Scientist: How does a nanobody grip a site crowded with aspartates and glutamates, with only a few arginines and nonpolar side chains among them?

Colleague: That is the problem this zinicin-like metallopeptidase from Actinomycetes poses. Every structure and outcome here is computed rather than measured.

Scientist: The target sequence is MARSRSQRFDALVLEALEPIEQRWHAELTQLDVAVDEVPEVTTTAAEKVVWDDDVVVDANVPLARLVPAGVDRRGLPTRARIVLYRRPLEARARDGTDMADLLHDVLIEQVATYLGLDPDVIEGQ

The starting nanobody is QVQLQESGGGLVQAGGSLRLSCAASGRTAMIAIMGWYRQAPGKERELVATITSDGITNYADSVRGRFTIARDNAKNTVYLQMNSLNPEDTAVYYCNAKKERPGSGETKDYWGQGTQVTVSS

Predicted starting complex, target first:
Amino acid sequence: MARSRSQRFDALVLEALEPIEQRWHAELTQLDVAVDEVPEVTTTAAEKVVWDDDVVVDANVPLARLVPAGVDRRGLPTRARIVLYRRPLEARARDGTDMADLLHDVLIEQVATYLGLDPDVIEGQ
Amino acid sequence: QVQLQESGGGLVQAGGSLRLSCAASGRTAMIAIMGWYRQAPGKERELVATITSDGITNYADSVRGRFTIARDNAKNTVYLQMNSLNPEDTAVYYCNAKKERPGSGETKDYWGQGTQVTVSS
């Protein structure tokens, strides 16, 4: 059965997330993981942008960000979420095995930021 | 979370050649730099050669022109071709991988257990 790039990416995200959720399920009940194609804000070429601590960046290209809980434009509550940027992540990874490892590493960093813990503590195993 | 396995060490006569290999396994994404260091008895560990994921190399002066580092990113393996060996090259050679954590700019070093290279006169 053939999968689209988006379907394959989503499967890899779930695979990478599973060991983290198994260990940290109770702490992560209010955190969502979402996928966007690209960041909404593009940087100008050759300039170094200072990114918030909530953004995981590689070579000035955002790979993911942590969006805190808050309210939407309609005033309705929103949950905290990790937003993964598919196209930058695909550009960084060399193949599907490399993608799974990269996604795991990025998710570890974002979960560590969310919980206020050292990434080595989150990874554990 | 990254394991390094070295091979290719041994005994060789002066003027000879050896090829070292080091394969990385485990969570190998974001390995920015791989390289070789060496430590002779009674001396501090010293850099021999490094190579980035995009192929930029750096060599210690003592080995420049004699040693060549190469990297196969698909196999997560680094090689050190050592030519024109002399007794001063006798040392334990250690593989190193520097893995970047996404977002923080920090690196974490991973080391192999070392492989002995002995160059006899």
């Amino acid at each position: 059965m053939a999968r689209s790039r988006s379907q394959r990416f989503d499967a890899l995200v779930l695979e990478a997330l599973e060991p983290i959720e198994q260990r940290w399920h109770a702490e992560l009940t209010q955190l969502d993981v979402a996928v966007d194609e690209v960041p909404e804000v593009t940087t100008t070429a050759a300039e170094k942008v200072v990114w918030d601590d909530d953004v995981v960046v590689d070579a000035n290209v955002p790979l993911a960000r942590l969006v805190p809980a808050g309210v939407d434009r309609r005033g309705l509550p929103t949950r905290a979420r990790i937003v993964l940027y598919r196209r930058p992540l695909e550009a960084r990874a060399r193949d599907g095995t490399d993608m799974a490892d990269l996604l795991h590493d990025v998710l570890i960093e974002q979960v560590a930021t969310y919980l206020g813990l050292d990434p080595d503590v989150i990874e554990g195993q | 979370q990254v394991q390094l396995q070295e091979s290719g060490g041994g005994l060789v006569q002066a003027g000879g050649s050896l090829r070292l290999s080091c394969a990385a396994s485990g969570r190998t994404a974001m390995i920015a730099i791989m390289g070789w260091y060496r430590q002779a008895p009674g001396k501090e560990r010293e850099l021999v050669a490094t190579i980035t994921s995009d192929g930029i190399t750096n060599y210690a002066d003592s080995v420049r022109g004699r040693f060549t580092i190469a990297r196969d990113n698909a196999k997560n393996t680094v090689y050190l071709q050592m030519n024109s060996l002399n007794p001063e090259d006798t040392a334990v050679y250690y593989c190193n991988a520097k893995k970047e954590r996404p977002g923080s700019g920090e690196t974490k070093d991973y080391w192999g257990q070392g492989t002995q290279v002995t160059v006899s006169s």

Numbering runs sequentially along each chain, without an antibody scheme. Mutations are in the binder, and each design is compared with the incumbent, the best so far. What does R27A in CDR1 do?

Colleague: Predicted affinity decreases. R27 forms salt bridges with target D101 and E123 and rests against H104. Alanine has neither the charge nor the reach for that, and no reliable pose emerges.

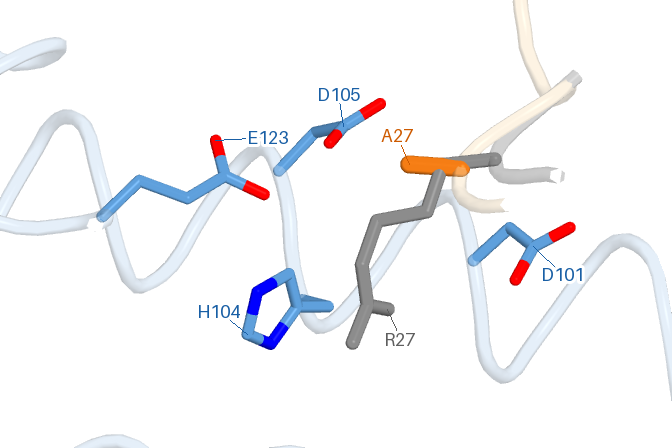
R27A near target D101, H104 and E123, with the old side chain gray, the new one orange and target residues blue. Dashes in these pictures mark polar contacts in a single prediction; the text goes by what most predictions agree on, which may be fewer bonds.

Scientist: And R101K, in CDR3?

Colleague: It is predicted to be deleterious. Binder R101 bridges target E109 and D120 while lying against P119. Lysine keeps the charge, yet the pose becomes uncertain, suggesting that arginine's broad guanidinium group matters for spanning both carboxylates.

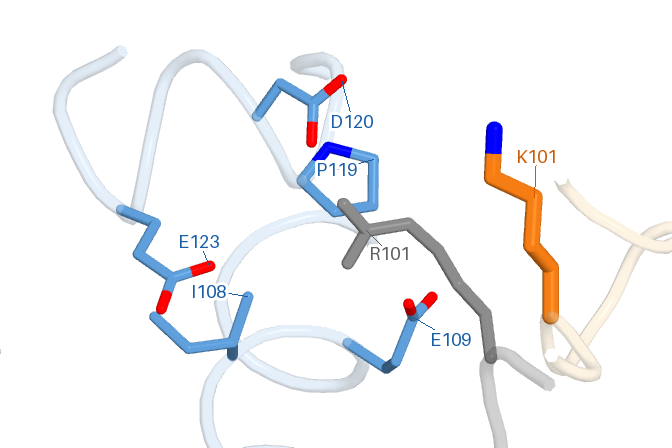
R101K beside target E109, P119 and D120.

Scientist: What about A29R in CDR1?

Colleague: Predicted affinity falls. A29 sits against target D101 and L102, and with arginine the binder has no dependable placement. The spot may be too tight for a long side chain, despite the nearby acids.

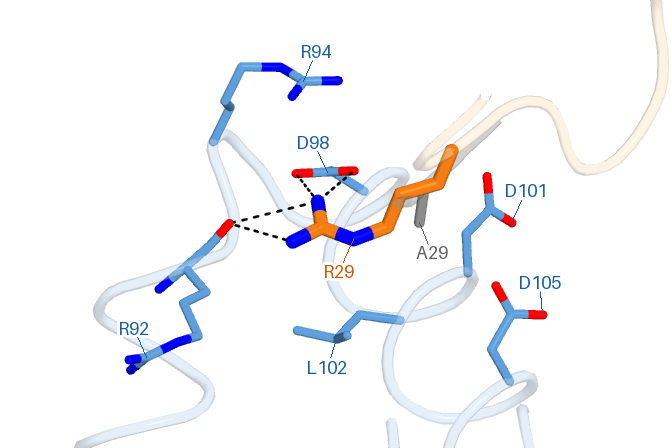
A29R with target D98, D101 and L102.

Scientist: How does R101I fare?

Colleague: It is predicted to be strongly deleterious. Isoleucine could in principle touch target P119, but it cannot pair with E109 or D120, and no convincing complex forms.

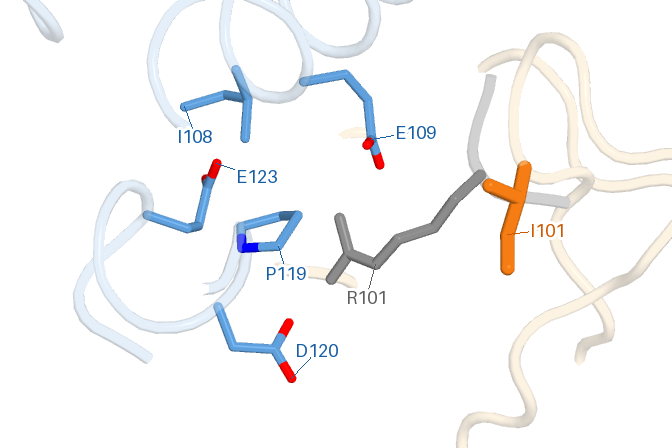
R101I near target E109, P119 and D120.

Scientist: And R101N?

Colleague: Predicted affinity drops, and the pose is unresolved. Asparagine can donate hydrogen bonds, but it is short and uncharged, so it probably cannot replace the bridges to target E109 and D120.

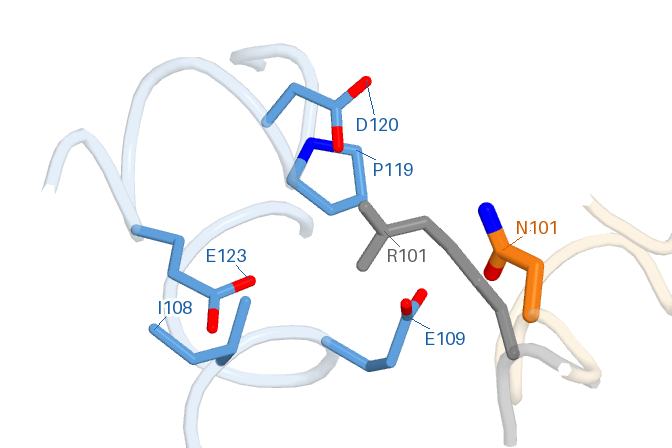
R101N laid onto the earlier design's pose, with target E109, P119 and D120.

Scientist: What happens with M30R/E106K, in CDR1 and CDR3?

Colleague: The pair is predicted to be beneficial and becomes the incumbent. M30 only touches target L102. R30 keeps that contact, lies along D101 and adds a salt bridge to D98, though it comes close to the target's positive R92. Binder Y110 gains a hydrogen bond to target E123, while R27 loses its bridge there.

Position 106 has no steady contact before or after, but swapping an acid for a base may suit this negative surface. Neither mutation can take the credit alone.

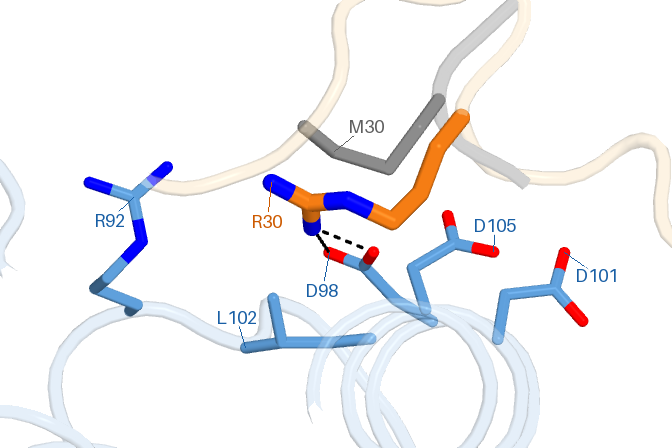
M30R with target R92, D98 and L102, the old binder laid onto the new pose.

Scientist: What does A29S do on that background?

Colleague: Predicted affinity increases, so it is carried forward. A29 already hydrogen bonds through the backbone to target R94 and D101. Serine keeps those bonds and adds side-chain ones to D98 and D101. A small hydroxyl seems to fit where arginine does not. Binder Q1 also picks up hydrogen bonds to target D105 and E123.

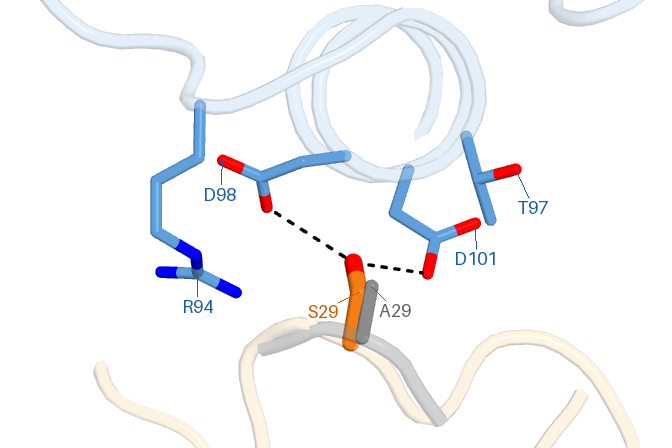
A29S among target R94, D98 and D101.

Scientist: And P102F/Y110K, both in CDR3?

Colleague: Together they are predicted to be severely deleterious. P102 nestles against target V56, D105, V106 and E109, and Y110 hydrogen bonds to E123. The variant has no trustworthy pose. Phenylalanine may crowd the site or loosen a loop that proline stiffens, but the lysine could also contribute.

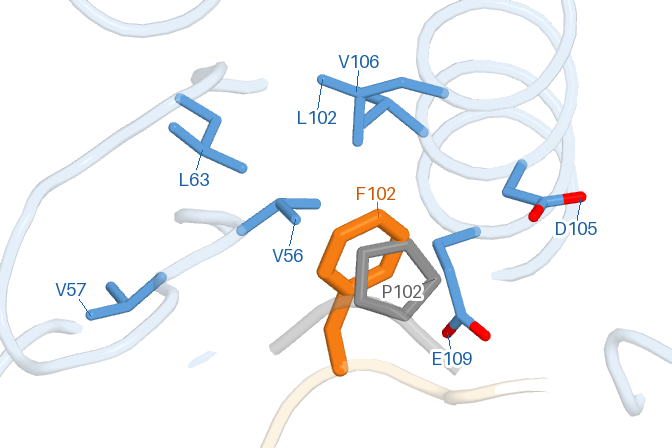
P102F with target V56, D105, V106 and E109.

Scientist: What about Y110Q alone?

Colleague: It is predicted to be neutral, so the incumbent stays. Glutamine gives up tyrosine's hydrogen bond and packing with target E123 and only grazes Q125. Binder Q1 loses its hydrogen bonds too, but K108 gains a salt bridge to E123, which may compensate.

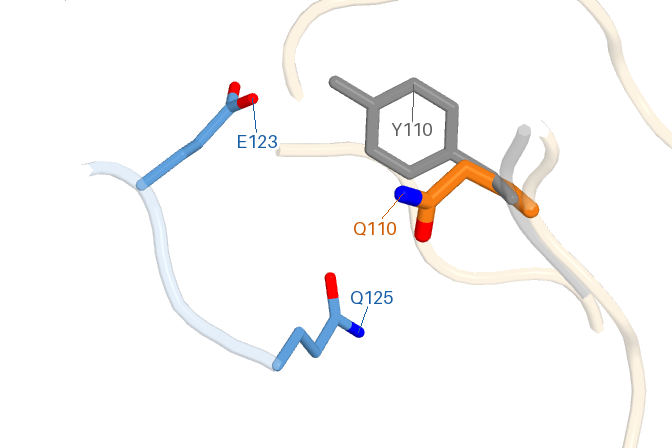
Y110Q near target E123 and Q125.

Scientist: How does R27I/R101S turn out?

Colleague: Predicted affinity decreases sharply, with no credible placement. The binder loses the arginine that bridges target D101 and the one that bridges E109 and D120. Other replacements at each position are predicted to hurt on their own, so both probably contribute.

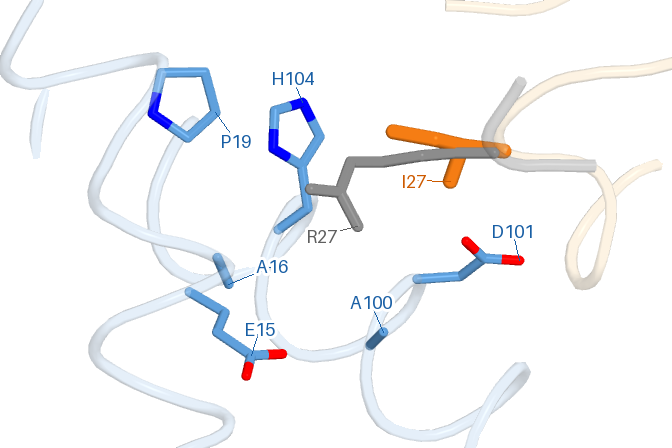
R27I near target D101 and H104.

Scientist: And R30T/G103L, in CDR1 and CDR3?

Colleague: That design is predicted to be strongly deleterious. T30 hydrogen bonds to target D101 but lacks arginine's bridge to D98. G103 makes a backbone-to-backbone hydrogen bond with target V57; leucine loses it and instead touches D58, L63, L102, D105 and V106 as the pose shifts. The new contacts apparently do not repay the lost ones, though the two mutations' effects cannot be separated.

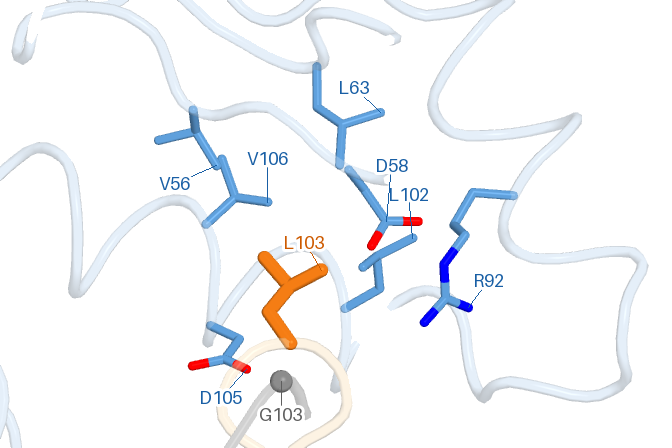
G103L with target D58, L63, D105 and V106, the old binder laid onto the new pose.

Scientist: What does R27S do?

Colleague: Predicted affinity falls steeply. Serine only brushes target D101, without arginine's salt bridge or its packing against H104. The bond between binder G103 and target V57 also disappears, so R27 may help seat the whole interface.

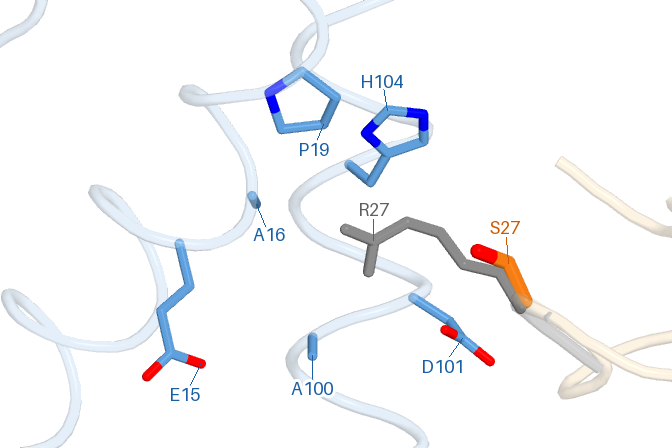
R27S beside target D101 and H104.

Scientist: And Y110W?

Colleague: It is predicted to be beneficial and joins the incumbent. Tryptophan loses tyrosine's hydrogen bond and hardly meets target E123, so its own contacts do not explain the gain. The effect may be indirect: although binder Q1 loses its hydrogen bonds, K99 now bridges target E123 and lies against D105, and K108 hydrogen bonds to the backbone of target G124.

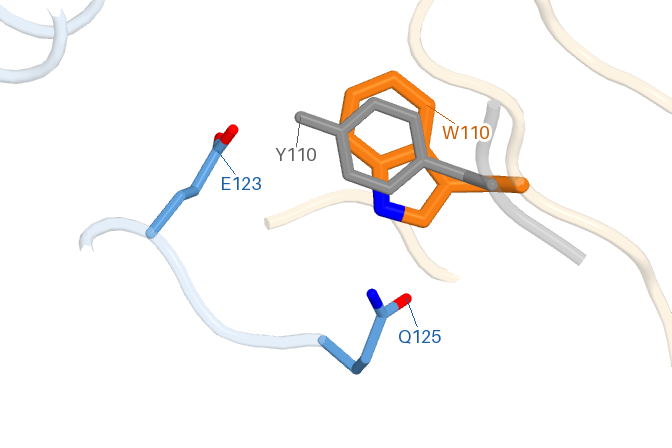
Y110W near target E123 and Q125.

Scientist: What about T28N/S29G in CDR1?

Colleague: Predicted affinity decreases greatly. Position 28 only skims target D101 either way. Glycine keeps the backbone bonds but loses serine's side-chain bonds to D98 and D101, and binder K99 loses its bridge to target E123. The missing hydroxyl and a floppier loop are plausible causes, but T28N is not excluded.

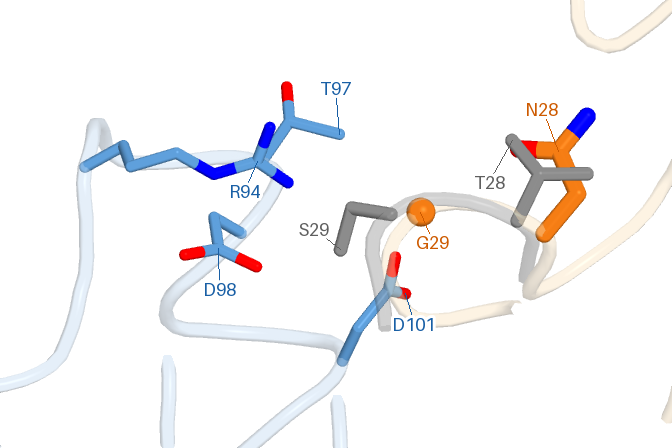
S29G and T28N with target R94, D98 and D101.

Scientist: And S29D/R101L?

Colleague: The pair is predicted to be highly deleterious, leaving the pose undetermined. Aspartate would put a negative charge beside target D98 and D101, while leucine removes the incumbent's bridges to E109, D120 and E123. Either could be responsible.

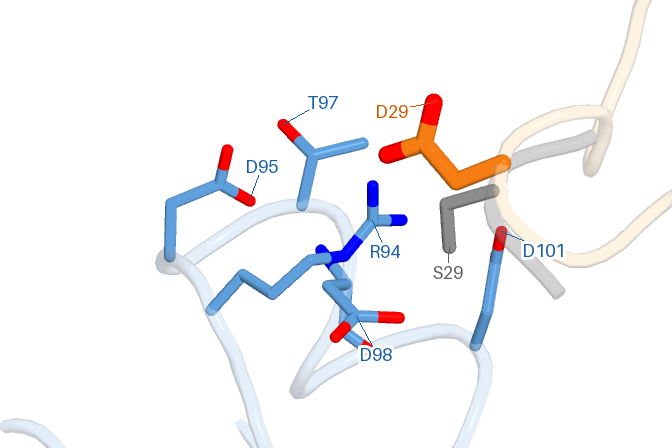
S29D among target R94, D98 and D101.

Scientist: Which design is best overall?

Colleague: The one carrying A29S/M30R/E106K/Y110W. Its predicted affinity is far above the starting design's, and its modelled interface is confident. Its sequence is QVQLQESGGGLVQAGGSLRLSCAASGRTSRIAIMGWYRQAPGKERELVATITSDGITNYADSVRGRFTIARDNAKNTVYLQMNSLNPEDTAVYYCNAKKERPGSGKTKDWWGQGTQVTVSS

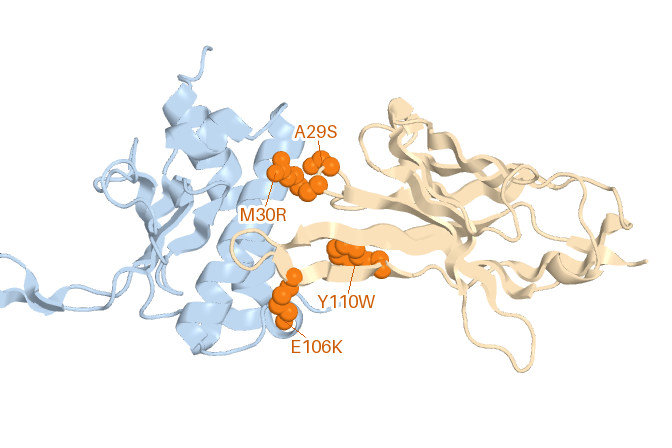
The final complex, target pale blue and binder pale orange, with side chains that differ from the start as orange spheres.

Scientist: So what does this target want from a binder?

Colleague: The predictions favor well-placed positive charges in two loops. In CDR1, R27 pairs with target D101 and R30 with D98, while the small S29 hydrogen bonds to both. In CDR3, R101 spans target E109, D120 and E123, and K99 bridges D105 and E123. In the final model K106 also reaches target D118, and K108 the backbone of G124. Position 110 is more tolerant, with tryptophan the best residue tried.

They disfavor replacing R27 or R101, even with lysine at 101, and putting a long side chain at 29. On weaker evidence from paired mutations, they also disfavor glycine or an acid at 29 and bulky replacements for P102 or G103.